# Edits to a minibinder against a DUF6916 protein

The target was a DUF6916 domain-containing protein from Methylococcaceae.

Target sequence: MTTTLDFFTPHLDTVFTAVLDGDLLFPLTLFEAGALPSHPYPGQVRAPFQLRFRGENTIFLHQRIHRLRHEALGELEIFLVPIGEEAGRFIYQAVYN

Starting binder, the first baseline: GVSEKTIEKLVEKIKEQFKYFGIDIKYLEKEVEYKPSPNYAYVVYVRAAEEKDSKIVYNGAVAFDENLEILEFNYIEMEQ

Predicted complex (target, then binder):
Amino acid sequence: MTTTLDFFTPHLDTVFTAVLDGDLLFPLTLFEAGALPSHPYPGQVRAPFQLRFRGENTIFLHQRIHRLRHEALGELEIFLVPIGEEAGRFIYQAVYN
Amino acid sequence: GVSEKTIEKLVEKIKEQFKYFGIDIKYLEKEVEYKPSPNYAYVVYVRAAEEKDSKIVYNGAVAFDENLEILEFNYIEMEQ
């Protein structure tokens, strides 16, 4: 239940396939996973971290929870926010606070 | 959809959780989805800020179970 940075770091540079409407499969590559600065609050159960995914600019994923499939991690639901575009690919960020 | 009373409870819980993060939300836009997946009874997408005209905005998704307890709370701080 508690997702941490170490859940993702072994899978850097691997594909997390987004499952879109109509069973369209769209590959995203996890290319960055890193700690974020701590901001203390009561009940904090995890060190905050962020992930970055990139996908071809043929499809734009809107800001929302997306269903992703990974060969080792199974099915995940991750809140993705589009944050930019680089070299013909859209960049998405997930933040786990 | 989702009743107004339930939406009010969801928003109240979201604001309480932001306070645990040290953020006093006074402006909040929301979109509520009922049972958007087998794992969640509700998902609330929010655009939140400490003031309506704040430079800093929090874009988030909060997932709840059927008892209105938070299962996931994810947000990104953005400037605008």

All structures and binding effects described here were computed, not measured.

## 1. Y75W

Y75, on binder strand 4, rested against target N97 and hydrogen-bonded to it through the backbone. With tryptophan there, the variant ranked higher and became the baseline. W75 kept both contacts, so the gain may have come from the larger ring covering N97 more fully.

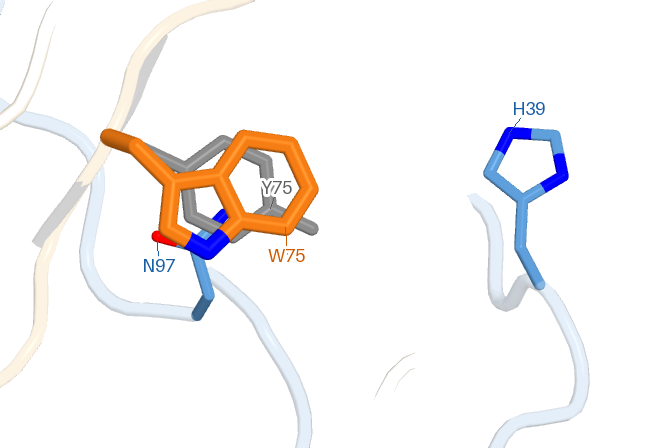
Y75W near target H39 and N97, with the old side chain in gray, the new one in orange and target residues in blue. Each close-up shows one of several predicted models, with close polar atoms joined by dashes; a bond that most other predictions lack is treated as absent in the text.

## 2. Y40P

Proline replaced Y40, a binder loop residue lying against target E77. The modelled interaction got weaker, and Y40 stayed. P40 had no stable target contact, and binder S37 and N39 lost their hydrogen bonds to E77. Removing the aromatic ring or constraining the backbone probably unsettled the loop.

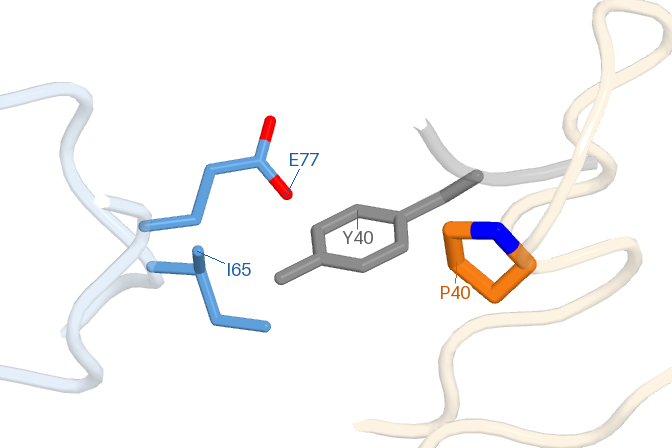
Y40P beside target I65 and E77.

## 3. Y40L

The same tyrosine next to target E77 was changed to leucine. This variant ranked far lower and was dropped. L40 also failed to engage the target, the same loop hydrogen bonds disappeared, and binder V43 lost contact with target I65. Since leucine lacks proline's backbone constraint, the likelier common cause was loss of the tyrosine, which may hold the loop in position.

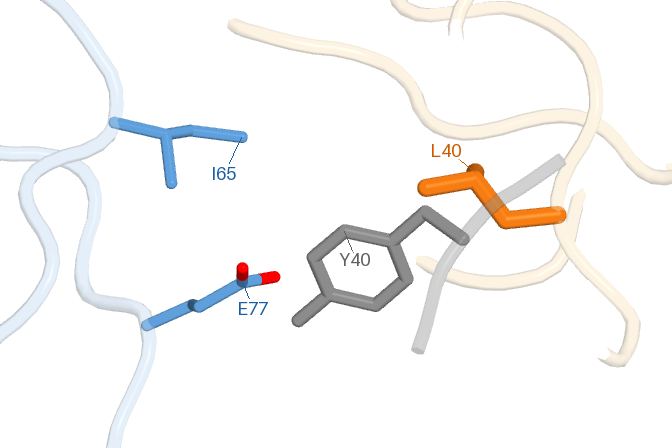
Y40L beside target I65 and E77.

## 4. F21V

In binder helix 1, F21 contacted target Y41 and N97. Reducing it to valine left the ranking about the same, and the baseline kept F21. V21 still met Y41 but no longer reached N97, suggesting that this particular contact with N97 contributed little.

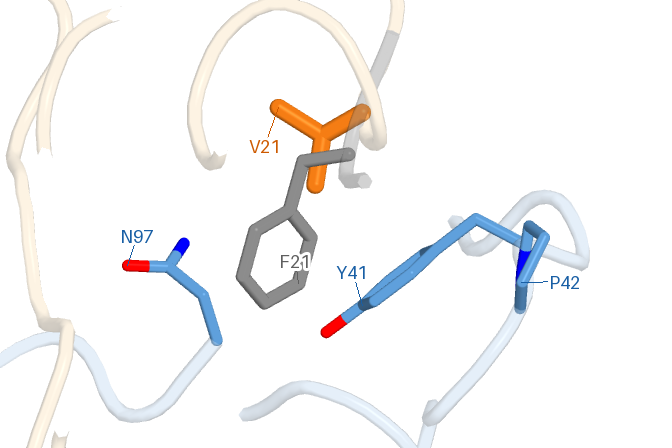
F21V with target Y41, P42 and N97.

## 5. A61F

Phenylalanine replaced A61 on binder strand 3, where a methyl group sat against target I65 and F79. The edit was predicted to impair binding severely and was rejected. The binder could no longer be placed reliably on the target. Although this patch is hydrophobic, it probably had no room for a phenyl ring.

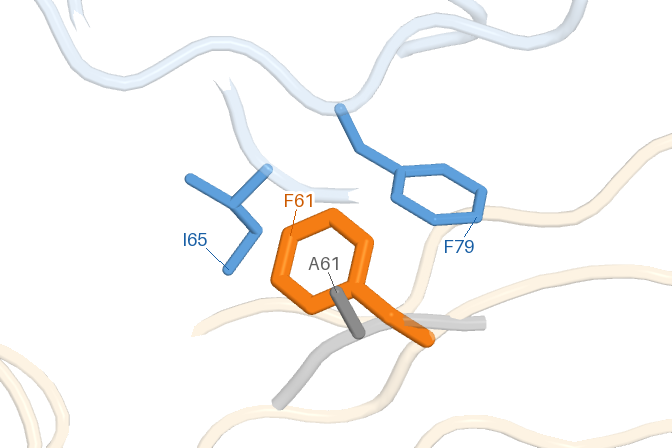
A61F with target I65 and F79.

## 6. I76M

I76, on binder strand 4, nestled against target V81, Q93 and V95. The methionine variant ranked lower, so isoleucine remained. M76 reached the same residues, and the contacts alone did not explain the decline. A flexible, unbranched chain may fit less snugly than isoleucine, whose β-branching also suits a strand.

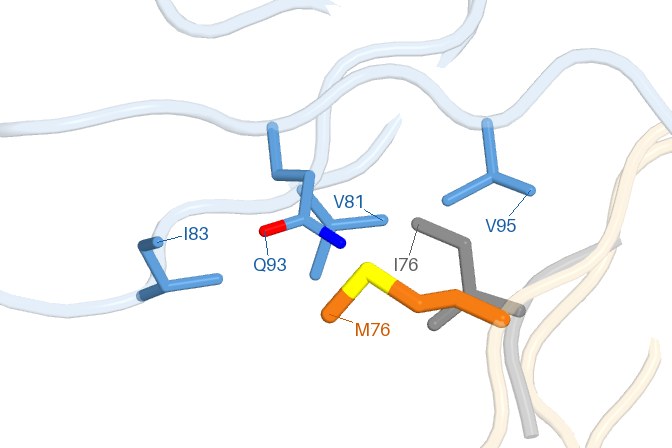
I76M among target V81, I83, Q93 and V95.

## 7. Y20P

Y20 in binder helix 1, which lay against target P42 and G43, was changed to proline. Binding was predicted to improve, and Y20P joined Y75W in the baseline. P20 contacted target Y41 instead. Proline often disrupts helices, but its ring can stack well on aromatic side chains, which may have outweighed that cost here.

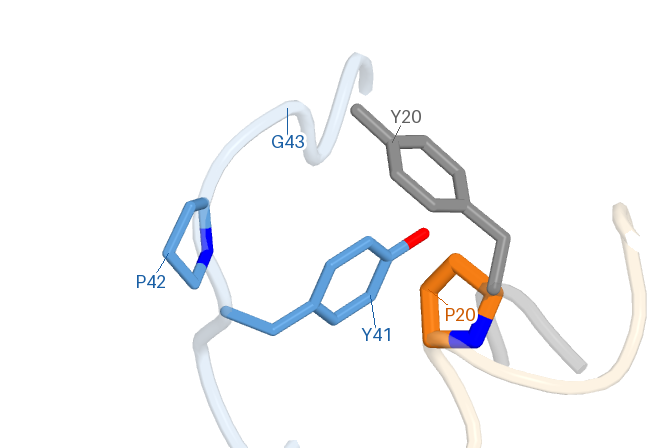
Y20P near target Y41, P42 and G43.

## 8. W75H

Histidine replaced binder W75, which touched target N97 and made a backbone hydrogen bond to it. The modelled interaction became much weaker, and W75 was retained. No dependable bound arrangement emerged. Together with the earlier gain from tyrosine to tryptophan, this suggested a preference for a broad aromatic surface over a small, polar ring.

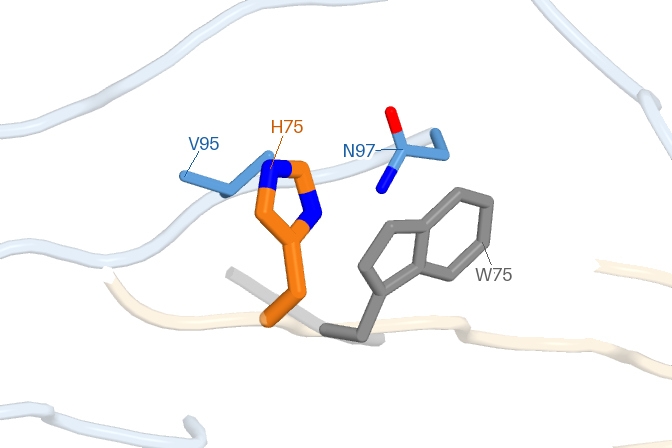
W75H beside target V95 and N97.

## 9. I76A

Binder I76, in contact with target V81, Q93 and V95, was shortened to alanine. The variant ranked far lower and was discarded. A76 lost V81 and only grazed Q93 and V95. The site therefore appeared to need hydrophobic bulk, while the milder setback with methionine suggested that shape mattered too.

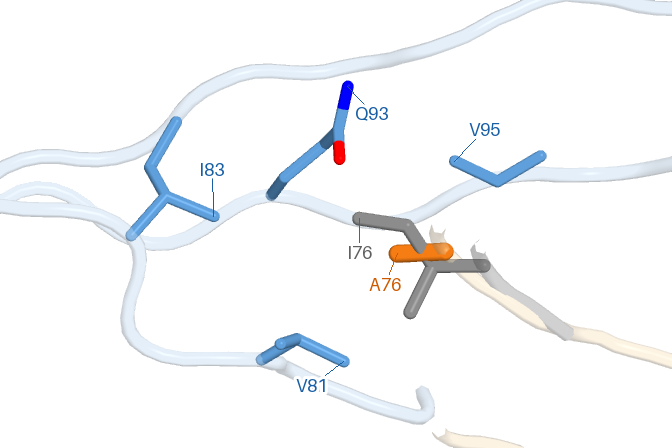
I76A among target V81, I83, Q93 and V95.

## 10. F73Y

This edit added a hydroxyl to F73 on binder strand 4, which had only marginal contact with target R46 and N97. The modelled interaction got much stronger, and F73Y was carried into the baseline. Y73 settled against N97, hydrogen-bonded to that residue's backbone, and used its own backbone to bond with R46. Binder E72 also gained contact with target Y96. The hydroxyl probably anchored the ring at the target's C-terminus and drew the strand closer.

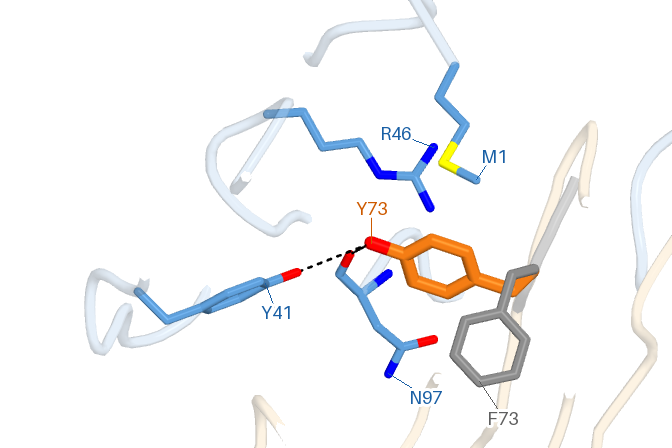
F73Y with target M1, Y41, R46 and N97.

## 11. N59D

On binder strand 3, N59 lay against target Q63. Changing it to aspartate was predicted to impair binding greatly, and the edit was not kept. The binder's position was too uncertain to assign contacts. Because the two residues are similar in size, the likely cause was a negative charge at the interface or loss of the amide's hydrogen-bond donor.

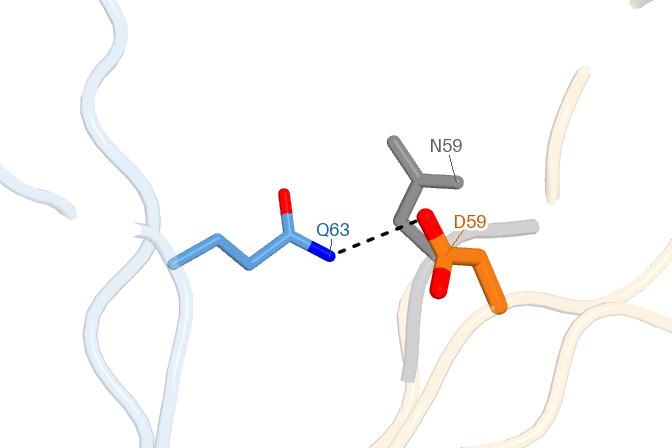
N59D beside target Q63.

## 12. M78R

Arginine replaced M78, a residue on binder strand 4 with no persistent target contact. The variant ranked far below the baseline and was set aside. R78 brushed target V81, while binder N59 lost contact with target Q63 and binder I76 with target Q93. A long, charged side chain beside a hydrophobic patch may have shifted the neighbouring interface.

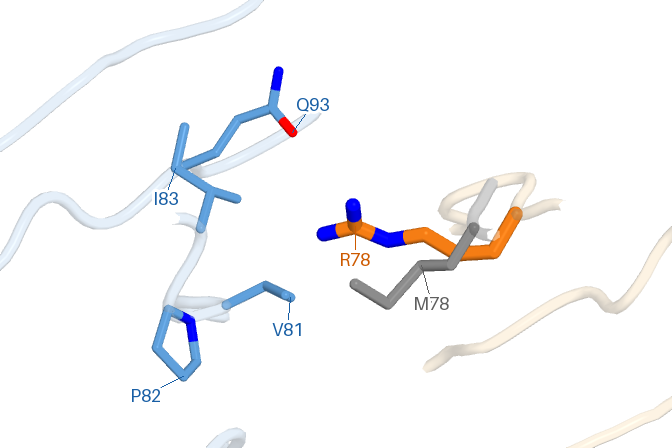
M78R near target V81, P82, I83 and Q93.

## 13. K5E

This edit reversed the charge of K5 in binder helix 1, which had no lasting contact with the target. Predicted binding was essentially unchanged, and K5 stayed. E5 did not engage the target either, consistent with a position outside the interface.

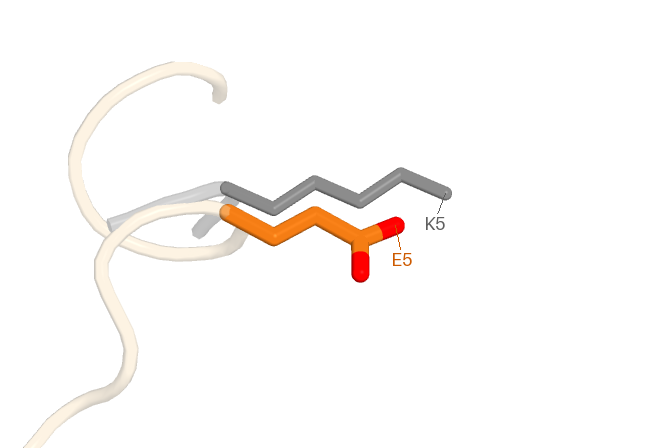
K5E, with no target residue close enough to be drawn.

## 14. Y45E

Glutamate replaced Y45 on binder strand 2, which spanned target R64, I65 and F79 and hydrogen-bonded to the I65 backbone. The result was a far weaker modelled interaction, so the baseline stood. E45 still touched R64 and F79 but lost I65. The salt bridge from binder E33 to target R64 also went, as did the contact of binder N59 with target Q63 and the hydrogen bond from binder N74 to the target V95 backbone. A new hydrogen bond from binder E72 to target T3 did not compensate. The tyrosine probably seated the wider interface in a way that a charge complementary to R64 could not.

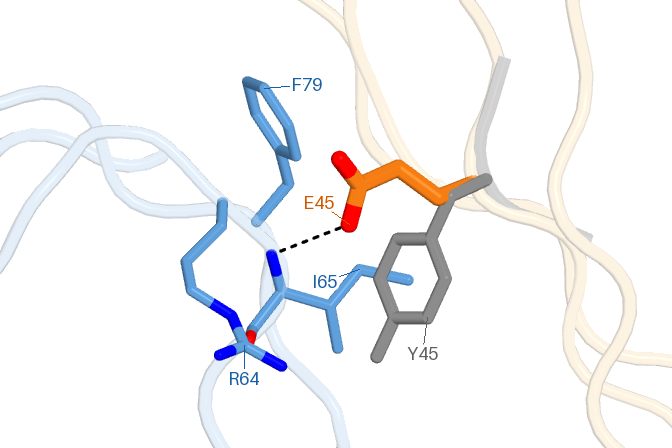
Y45E with target R64, I65 and F79, the old binder laid onto the new pose.

## 15. L71I

L71 on binder strand 4 made only glancing contact with target M1. The isoleucine variant ranked about level with the baseline and was not adopted. I71 had no consistent target contact, suggesting that the touch on M1 was dispensable.

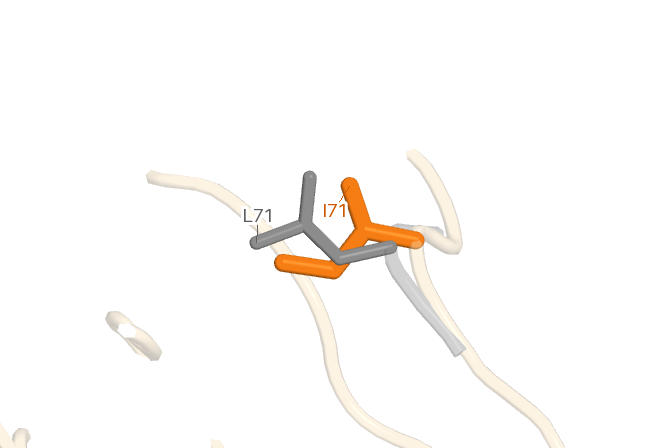
L71I, with no target residue near enough to show.

## 16. N39Y

Tyrosine replaced binder loop residue N39, which hydrogen-bonded to target E77. The edit was predicted to impair binding sharply, and N39 was retained. The variant had no reliably modelled position on the target. The bulky ring probably could not reproduce the short amide's hydrogen bond and may have crowded the loop.

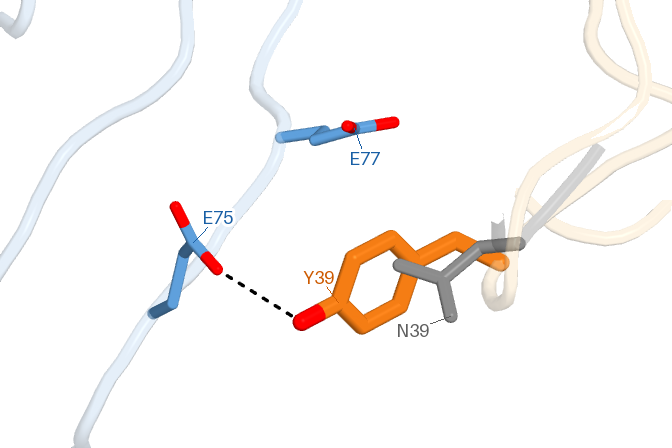
N39Y near target E75 and E77.

## The final design and what the predictions favored

The best design combined Y20P/F73Y/Y75W. It ranked far higher than the start, and its interface was predicted with confidence.

Final sequence: GVSEKTIEKLVEKIKEQFKPFGIDIKYLEKEVEYKPSPNYAYVVYVRAAEEKDSKIVYNGAVAFDENLEILEYNWIEMEQ

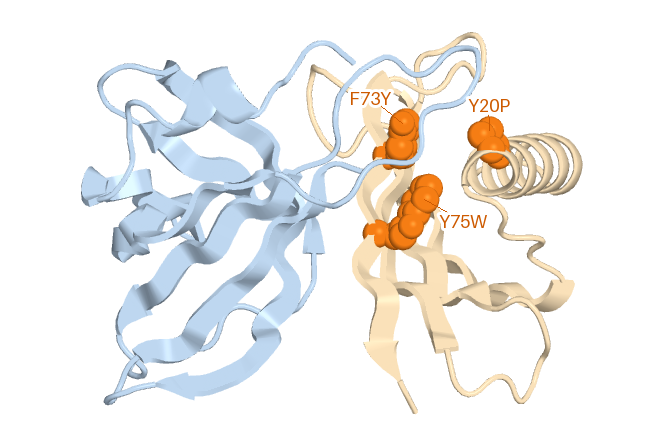
The final complex, with the target in pale blue, the binder in pale orange and side chains that differ from the start as orange spheres.

Along the target's C-terminal end, the predictions favored large aromatics on binder strand 4: a hydrogen-bonding tyrosine at 73 and a tryptophan at 75, both against target N97. Branched, hydrophobic I76 suited target V81, Q93 and V95. Binder N74 bonded to the target V95 backbone, and binder E72 and E33 formed salt bridges with target R46 and R64, respectively, although these three positions were never edited.

At target I65 and F79, the preferred binder residues were an aromatic Y45 and a small A61, with neutral N59 beside target Q63. Target E77 was best met by hydrogen bonds from binder S37 and N39, supported by Y40. Proline at binder position 20 suited target Y41, while binder positions 5, 21 and 71 tolerated the edits tried.

On the binder, the predictions argued against bulky rings at 39 or 61, smaller side chains at 40, 75 or 76, methionine at 76, acidic residues at 45 or 59, and arginine at 78.